Scientist: The target is antibiotic biosynthesis monooxygenase from Tessaracoccus antarcticus: MDHMGQRIMGVVTAHVAPEREEEFLAGIREILAGEKPDGFLRYEVLRGRDGLWLIHSVWRDREAMSALRAQGKTPAALMLLDRVGATHSHDLFTIEVST

The starting nanobody, numbered sequentially, is: QVQLVESGGGLVQPGGSLRLSCAASGSTSRVLPMGWYRQAPGKQRELVAHIPASGVTHYADSVKGRFTISRDNAKNTVYLQMNSLKPEDTAVYYCNEVRISGGGGLFGYAYAEDSWGQGTQVTVSS

The two are predicted to dock like this:
């Protein structure tokens, strides 16, 4: 029981040029506007310094986060980041401690 | 599936103007900004302009001040007004729409589907 259902955080790190930030945010809002999947808990879109942006997504467990992938389809977030010319990376974390 | 129909291309002398139209058929509630791309012979397709549903348009540096993108939301049509045309603007111009499908979220729940028109030729002869 100790490892089943541990929450997962996905993190997208992006650098977005100031003149592209409105387009980026509008796209992010469109991506997030759809029906939430089972097991989704929350998103946070964070503005940092010097064009840095973080997008956090929290899921009930790894299975919930991985449940649906469209074969041969581009994730909408990747398409958006490429279209606004943002450099980006993606990481997954297990949430070990939370209050 | 969305169908995109471009029109307005043609042959024009340097310094001339053309207005391209892109009509999108089909209804969708979630889209990324529509845009125009162009491809010259032997070159990769490049961005010309994007127009979001709201907010600021974006132009490639090579066309700023000469081209204007606009949108008629009622007709679901995007326009590209091209002024002060140069021989280097010669290309096939493609309209693009990106539809977001699936659920709301990152990491494989929302996916993008590109729709491209067949293209319209713009030729600027010196």
């Amino acid at each position: 029981m100790d490892h089943m259902g541990q929450r997962i955080m996905g993190v997208v790190t992006a650098h977005v040029a100031p003149e592209r930030e409105e387009e980026f945010l509008a796209g992010i809002r469109e991506i997030l506007a759809g029906e939430k999947p089972d097991g989704f808990l929350r998103y946070e879109v964070l503005r940092g310094r010097d064009g840095l942006w973080l997008i956090h997504s929290v899921w009930r467990d790894r299975e919930a986060m991985s449940a649906l992938r469209a074969q041969g389809k581009t994730p909408a977030a990747l398409m958006l980041l490429d279209r606004v010319g943002a450099t980006h990376s993606h990481d997954l974390f297990t949430i070990e401690v939370s209050t | 599936q969305v169908q995109l129909v471009e029109s307005g291309g043609g042959l024009v002398q340097p310094g001339g103007s053309l207005r391209l139209s892109c009509a999108a058929s089909g209804s969708t509630s979630r889209v990324l900004p529509m845009g125009w791309y162009r491809q010259a012979p032997g070159k990769q397709r490049e961005l010309v302009a994007h127009i979001p549903a709201s907010g600021v348009t974006h132009y490639a540096d090579s066309v700023k001040g000469r081209f204007t993108i606009s949108r008629d939301n009622a007709k679901n049509t995007v326009y590209l007004q091209m002024n002060s045309l140069k021989p280097e603007d010669t290309a096939v111009y493609y309209c693009n729409e990106v539809r977001i499908s699936g659920g709301g979220g990152l990491f494989g729940y929302a996916y993008a589907e590109d729709s491209w028109g067949q293209g319209t030729q713009v030729t600027v002869s010196s």

All structures and outcomes here are computed predictions, untested by experiment.

The first mutant combines Ser29Ala, Leu106Asn, Tyr111Asp and Ala112Asn. Ser29 has no steady contact; in CDR3, Leu106 touches target Tyr43 and Ile55, Tyr111 target Ala70 and Lys73, and Ala112 target Thr74, Ala76 and Met79. Where does it stand relative to the start?

Colleague: Far behind in predicted binding, with no reliable pose. Polar replacements probably spoil the loop's hydrophobic packing, though no single substitution can be blamed.

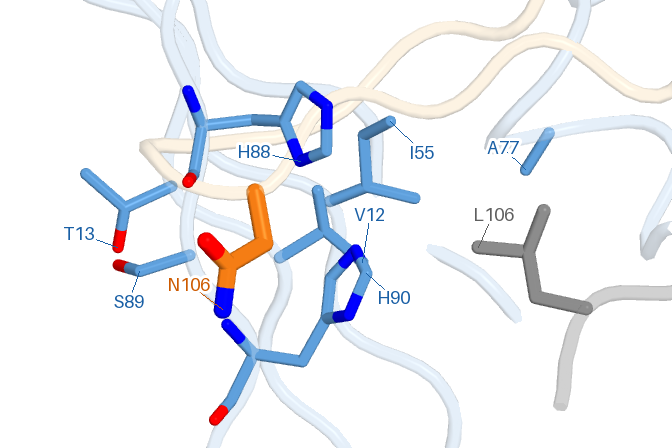
Leu106Asn overlaid on the earlier pose, with the old side chain gray, the new orange, and target residues including Val12 and Ile55 blue. Throughout, dashed lines are the polar contacts of just the one model drawn; the discussion ignores those that don't recur across predictions.

Scientist: Take Val98Ile, Ser101Lys, Tyr109Asp and Asp114Glu. Val98 touches target Met79 and Arg83, and Tyr109 target Pro37, Trp59, Ala64 and Met65. Asp114 grazes target Met79, while Ser101 has no steady partner. Which binds more tightly, mutant or running best?

Colleague: The mutant, by prediction, so all four carry forward. Ile98 keeps the same partners, perhaps filling the space better, and Asp109 meets target Pro37 and Leu68. Lys101 and Glu114 add no contacts, and individual credit is unclear.

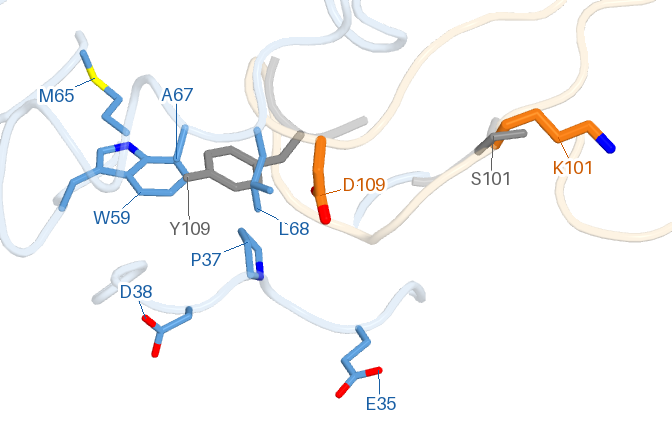
Tyr109Asp and Ser101Lys, with target Pro37, Trp59 and Leu68.

Scientist: Pro52, in CDR2, has no steady contact. Is Pro52Phe enhancing, neutral or detrimental?

Colleague: Enhancing for predicted affinity, and it is kept. Phe52 lies against target Glu23, Ala26, Gly27 and Leu80. Small alanine and glycine residues probably leave room on the helix for a ring, outweighing lost hydrogen bonds to target Arg83.

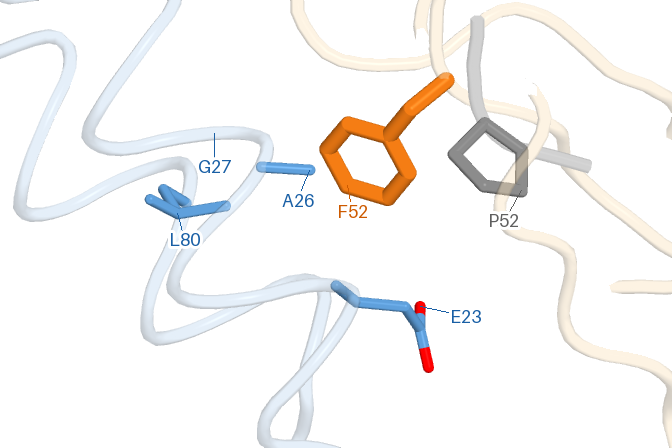
Pro52Phe, with target Glu23, Ala26, Gly27 and Leu80.

Scientist: Ala112 touches target Met79 and shares a backbone hydrogen bond with target Thr74. Is Ala112Tyr a gain, a loss or neutral?

Colleague: A predicted loss. Tyrosine touches both residues but loses the hydrogen bond, suggesting that bulk pushes the backbones apart.

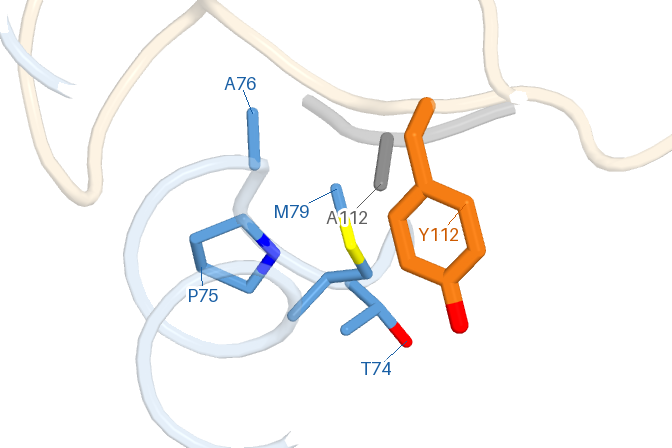
Ala112Tyr, with target Thr74 and Met79.

Scientist: Ile98 rests on target Met79 and Arg83, and Tyr111 on target Lys73. Where does Ile98Gln with Tyr111Phe stand?

Colleague: Far behind the running best in the predictions, without a dependable pose. A polar amide may suit the methionine poorly, but the missing tyrosine hydroxyl could also matter.

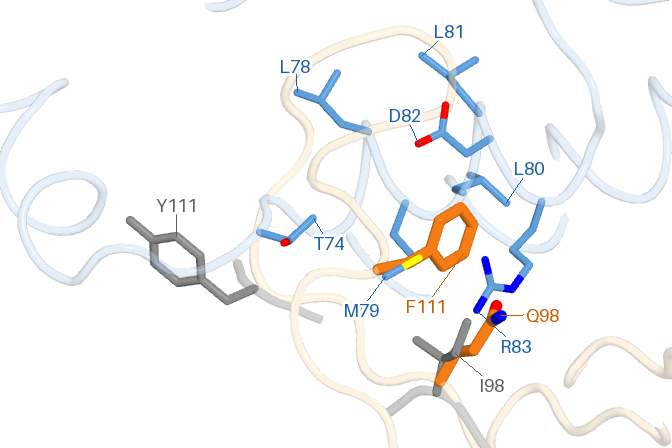
Tyr111Phe and Ile98Gln overlaid on the earlier pose, with target Thr74, Met79 and Arg83.

Scientist: His58 touches target Arg20 and Glu23, and Ile100 target Glu30, Ile31 and Ala76. Does His58Arg with Ile100Tyr bind more tightly, or does the running best?

Colleague: The running best, by a wide computed margin. Arg58 forms a salt bridge with target Glu23 but approaches the positive Arg20. Tyr100 keeps its partners, yet the pose shifts and binder Arg30 loses its hydrogen bonds. Repulsion and crowding are both plausible.

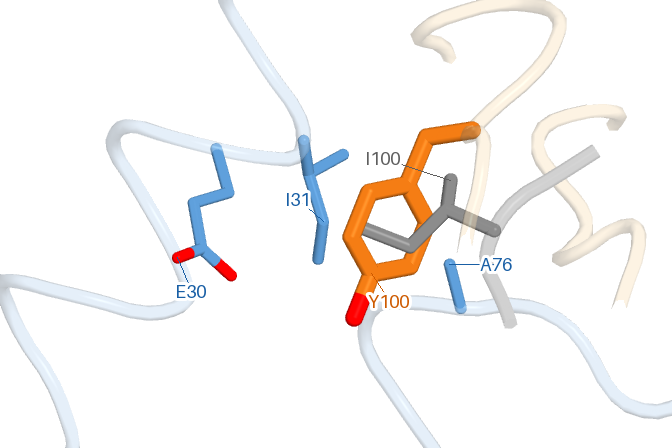
Ile100Tyr, with target Glu30, Ile31 and Ala76.

Scientist: Arg30, in CDR1, hydrogen-bonds to the backbone of target Glu30 and Ile31, while Gly103 brushes target Ile31, Gly34 and Glu35. How would you classify Arg30His with Gly103Ala?

Colleague: Detrimental, as modelled. His30 touches target Ala33 and Gly34, and Ala103 target Pro37. Histidine probably lacks the reach to reproduce arginine's hydrogen bonds.

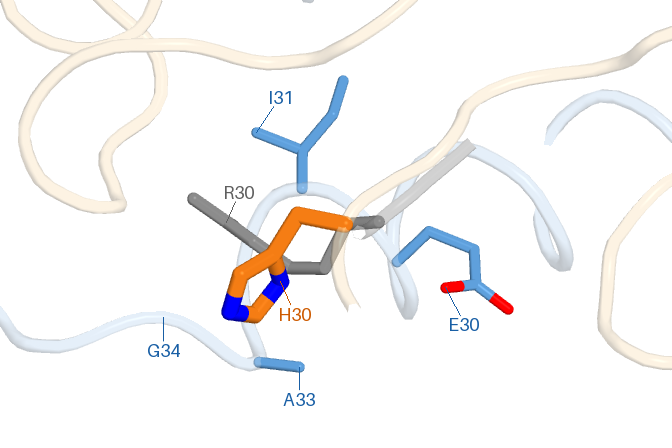
Arg30His, with target Glu30, Ile31, Ala33 and Gly34.

Scientist: Binder Leu32 touches target Gly27, Ile31 and Leu80, beside Phe52 on its helical patch. What label does Leu32Met with Phe52Tyr get?

Colleague: A predicted loss. Met32 trades target Ile31 for Met79. Tyr52 hydrogen-bonds to target Glu23 but leaves Gly27 and Leu80, so the new bond may not repay the lost packing.

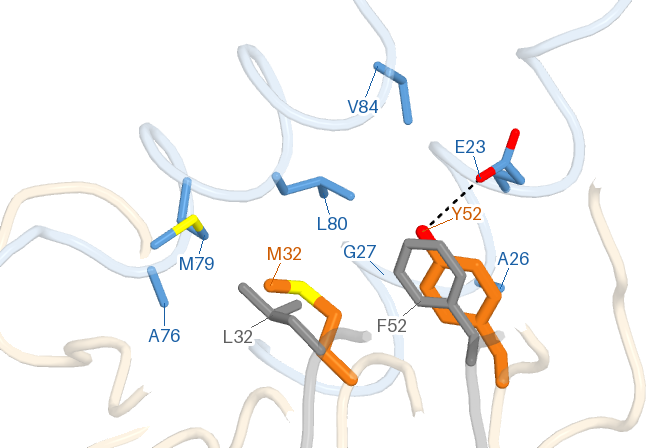
Phe52Tyr and Leu32Met, with target Glu23, Gly27, Met79 and Leu80.

Scientist: Phe52 covers that same patch, and Gly108 skims target Leu68, Arg69 and Pro75. Where does Phe52Arg with Gly108Leu stand?

Colleague: Far behind in predicted binding. Arg52 forms a salt bridge with target Glu30, and Leu108 reaches target Met65 and Arg69. However, binder Leu32 loses its packing, suggesting that a charge pair poorly replaces this hydrophobic cluster.

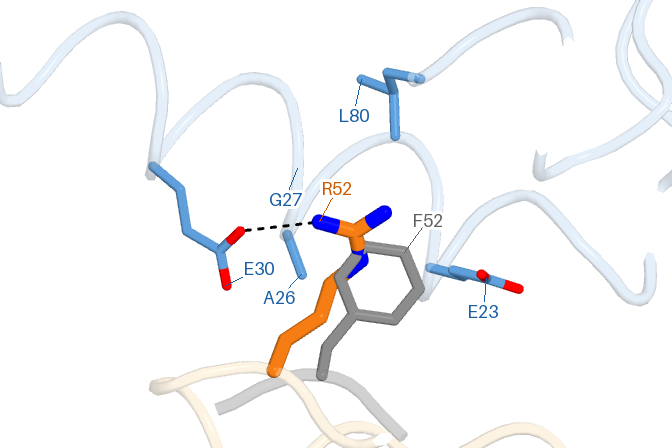
Phe52Arg, with target Gly27, Glu30 and Leu80.

Scientist: Gly104 shares a backbone hydrogen bond with target Glu35, and Tyr111 leans on target Lys73. Which is tighter, Gly104Glu with Tyr111His or the running best?

Colleague: The running best is expected to be. Glu104 keeps the bond and adds contacts including target Phe40 and Tyr43, while His111 still meets target Lys73. Enclosing a charge may be costly, as may shrinking the ring.

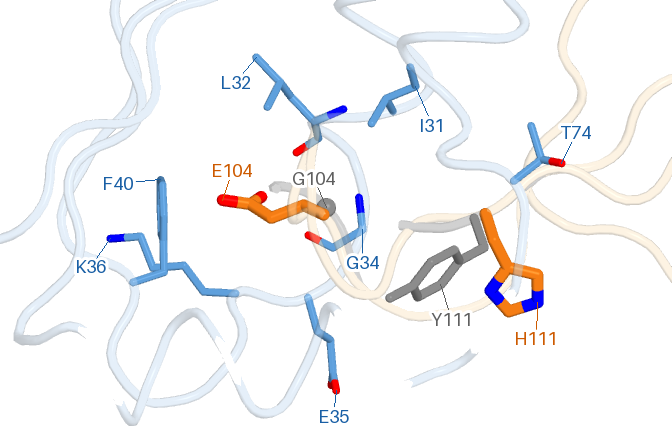
Gly104Glu and Tyr111His, with target Glu35, Phe40 and Thr74.

Scientist: From those same contacts, how would you classify Gly104Pro with Tyr111Asp?

Colleague: Detrimental to predicted affinity. Pro104 touches target Pro37, Phe40 and Tyr43, but the backbone bond disappears, perhaps because proline is rigid and lacks an amide hydrogen. Asp111 stays against target Lys73 and may share the blame.

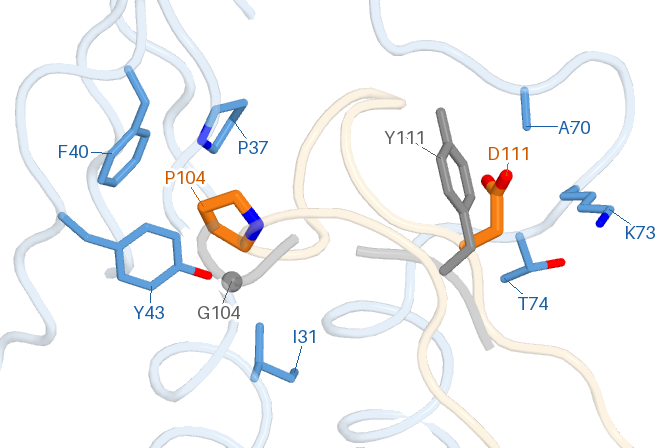
Gly104Pro and Tyr111Asp, with target Pro37, Phe40, Tyr43 and Lys73.

Scientist: Ser29 has no steady partner, and Gly104 has its bond to target Glu35. Is Ser29Phe with Gly104Ser a gain, a loss or neutral?

Colleague: A predicted gain, and both carry forward. Ser104 keeps that bond, adds hydrogen bonds to the backbone of target Glu35 and Lys36, and touches target Leu32 and Gly34. A small hydroxyl group seems to suit this loop. Phe29 finds no steady contact, though its contribution cannot be excluded.

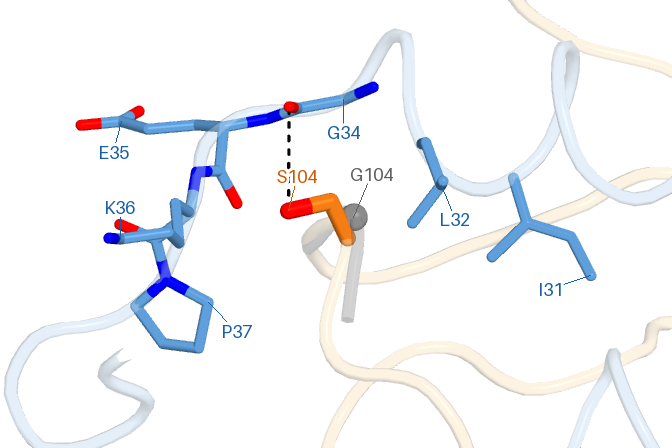
Gly104Ser, with target Leu32, Gly34, Glu35 and Lys36.

Scientist: Consider His58Trp, Gly105Leu, Asp109Val and Ala110Leu. His58 contacts target Arg20 and Glu23, Gly105 grazes target Pro37 and Phe40, Asp109 touches target Pro37 and Leu68, and Ala110 pairs backbones with target Ala76. Where does this mutant stand?

Colleague: Far behind, as computed. Trp58 loses histidine's hydrogen bond to target Arg20, and Leu105 makes little contact. Val109 and Leu110 find hydrophobic partners, including target Trp59 and Ile31 respectively, but the pose shifts, possibly from the combined bulk.

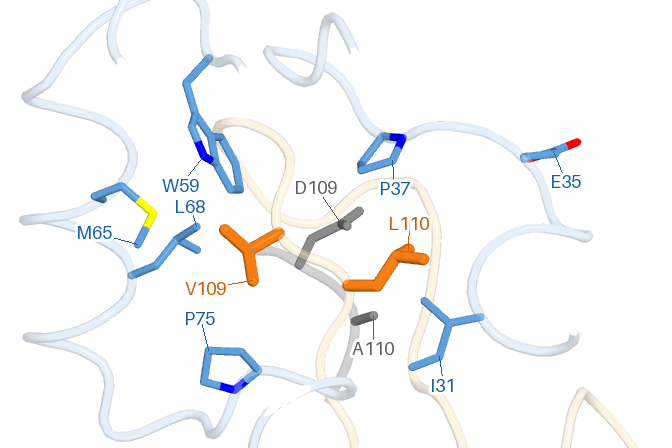
Ala110Leu and Asp109Val, with target Ile31, Pro37, Trp59 and Leu68.

Scientist: Take Ile100Thr, Ser104Asp, Phe107Ile and Ala110Val. Ile100 and Ala110 meet target Ala76, Ser104 holds the target's Glu35 loop, and Phe107 touches target Val12, Ile55, Ala77 and Leu78. Which is tighter, mutant or running best?

Colleague: The running best, by a large predicted margin. The mutant has no trustworthy pose, perhaps because it sheds hydrophobic surface and puts a charge beside backbone carbonyls.

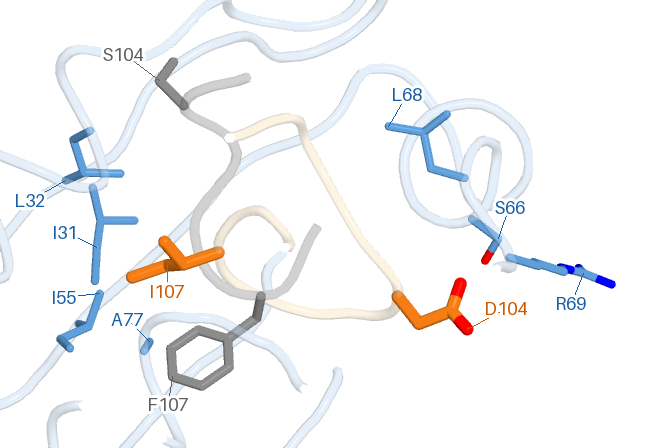
Phe107Ile and Ser104Asp, with target Leu32, Ile55 and Ala77.

Scientist: Ala110 bonds to target Ala76, and Tyr111 touches target Lys73. How would you classify Ala110Tyr with Tyr111Asp?

Colleague: Strongly detrimental in the predictions, with no reliable placement. Tyrosine may crowd the backbone pairing, but its effect is inseparable from losing the neighbouring ring.

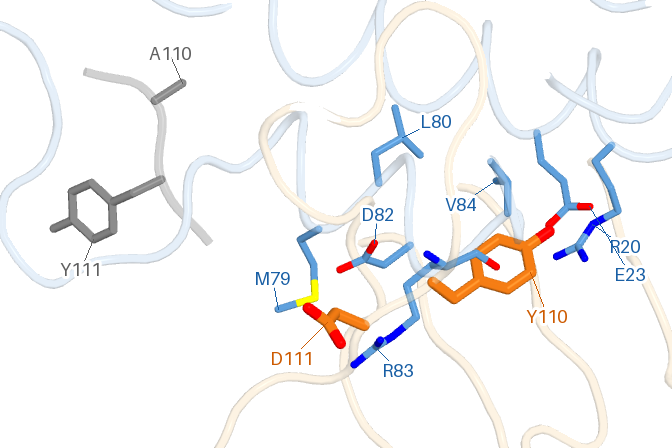
Ala110Tyr and Tyr111Asp overlaid on the earlier pose, with target Met79, Asp82 and Arg83.

Scientist: Gly108 lightly brushes target Trp59, Leu68 and Arg69. What label does Gly108Arg get?

Colleague: Neutral for predicted binding, so glycine stays. Arginine lies against target Trp59, Met65 and Leu68 and pairs backbones with Ala70, but repulsion from target Arg69 may cancel the benefit.

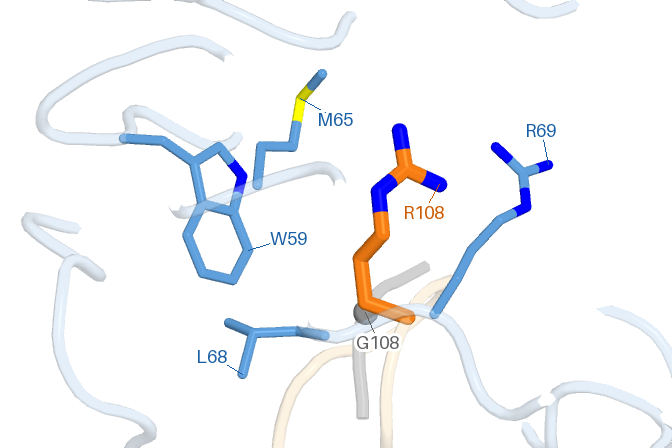
Gly108Arg, with target Trp59, Met65, Leu68 and Arg69.

Scientist: Consider Phe52Ser, Ile98Met, Gly105Glu and Tyr111Ser. Phe52 covers the target's Gly27 patch, Ile98 meets target Met79 and Arg83, Gly105 skims target Pro37 and Phe40, and Tyr111 touches target Lys73. Where does it stand?

Colleague: Far behind, by prediction, with no settled pose. Removing both aromatic rings is a plausible cause, though the other substitutions may contribute.

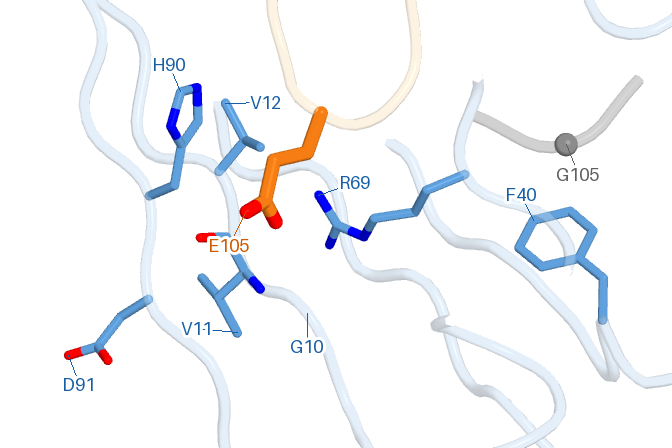
Gly105Glu overlaid on the earlier pose, with target Val12, Phe40 and Arg69.

Scientist: Ile98Met with Tyr111Asp alters those same contacts with target Met79, Arg83 and Lys73. Which binds more tightly, mutant or running best?

Colleague: The running best, by far, as modelled. The mutant cannot be placed with confidence. Flexible methionine may fit less well than branched isoleucine, and aspartate lacks tyrosine's broad face.

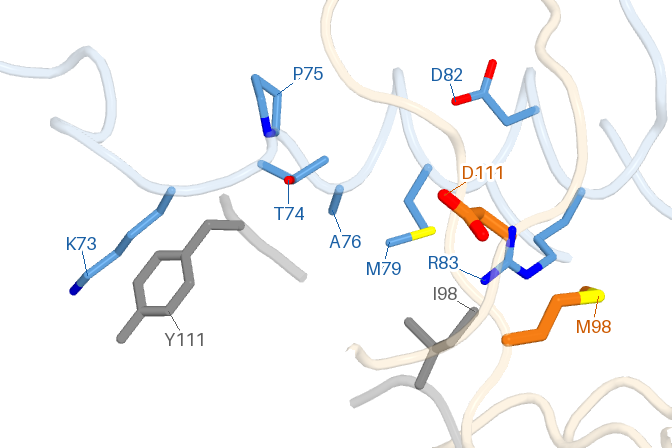
Ile98Met and Tyr111Asp overlaid on the earlier pose, with target Lys73, Met79 and Arg83.

Scientist: Ile100 sits against target Glu30, Ile31 and Ala76. Is Ile100Leu enhancing, neutral or detrimental?

Colleague: Strongly detrimental to predicted affinity. Leucine keeps target Glu30 and Ile31 but loses Ala76, while binder Phe107 loses target Ile55 and Ala77. Where the side chain branches seems to matter, although these modest changes hardly explain so large a drop.

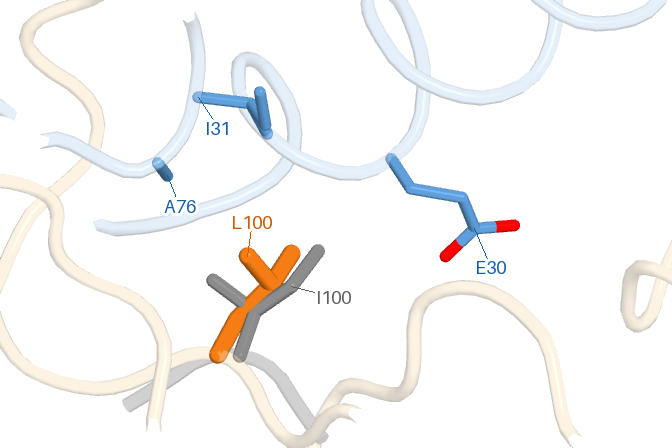
Ile100Leu, with target Glu30, Ile31 and Ala76.

Scientist: Which design is best overall?

Colleague: The one carrying Ser29Phe, Pro52Phe, Val98Ile, Ser101Lys, Gly104Ser, Tyr109Asp and Asp114Glu. It has a confidently modelled interface and is predicted to bind far better than the start: QVQLVESGGGLVQPGGSLRLSCAASGSTFRVLPMGWYRQAPGKQRELVAHIFASGVTHYADSVKGRFTISRDNAKNTVYLQMNSLKPEDTAVYYCNEIRIKGGSGLFGDAYAEESWGQGTQVTVSS

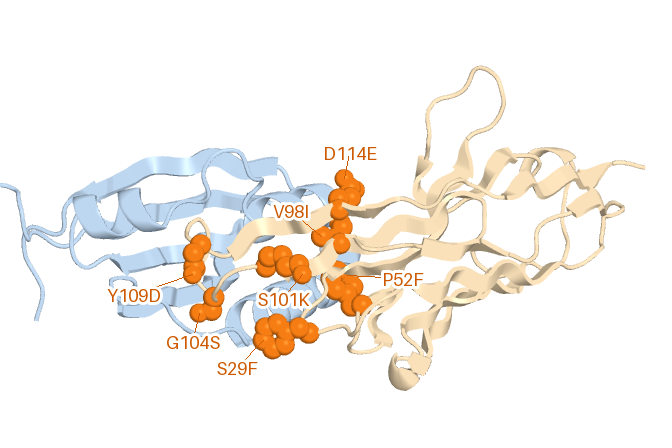
The final complex, with the target pale blue, the binder pale orange, and side chains differing from the start as orange spheres.

Scientist: What does this target want from a binder?

Colleague: The predictions favor well-fitted hydrophobic side chains against its helices. Binder Phe52 and Ile100 have the clearest support, from single substitutions; combined changes also point to binder Leu32 and Ile98, with Leu106 and Phe107 reaching the target's strands.

They also favor hydrogen bonds to the target's backbone, from the binder's long Arg30 and small Ser104, Ala110 and Ala112. Tyr111 looks worth keeping, since every mutant replacing it fares worse, though it never changes alone.

They discourage bulk at binder positions 110 and 112, acidic residues or proline at 104, polar replacements at 52, and even leucine at 100. Extra contacts or a new salt bridge are no assurance of better predicted binding when existing packing or backbone bonds are lost.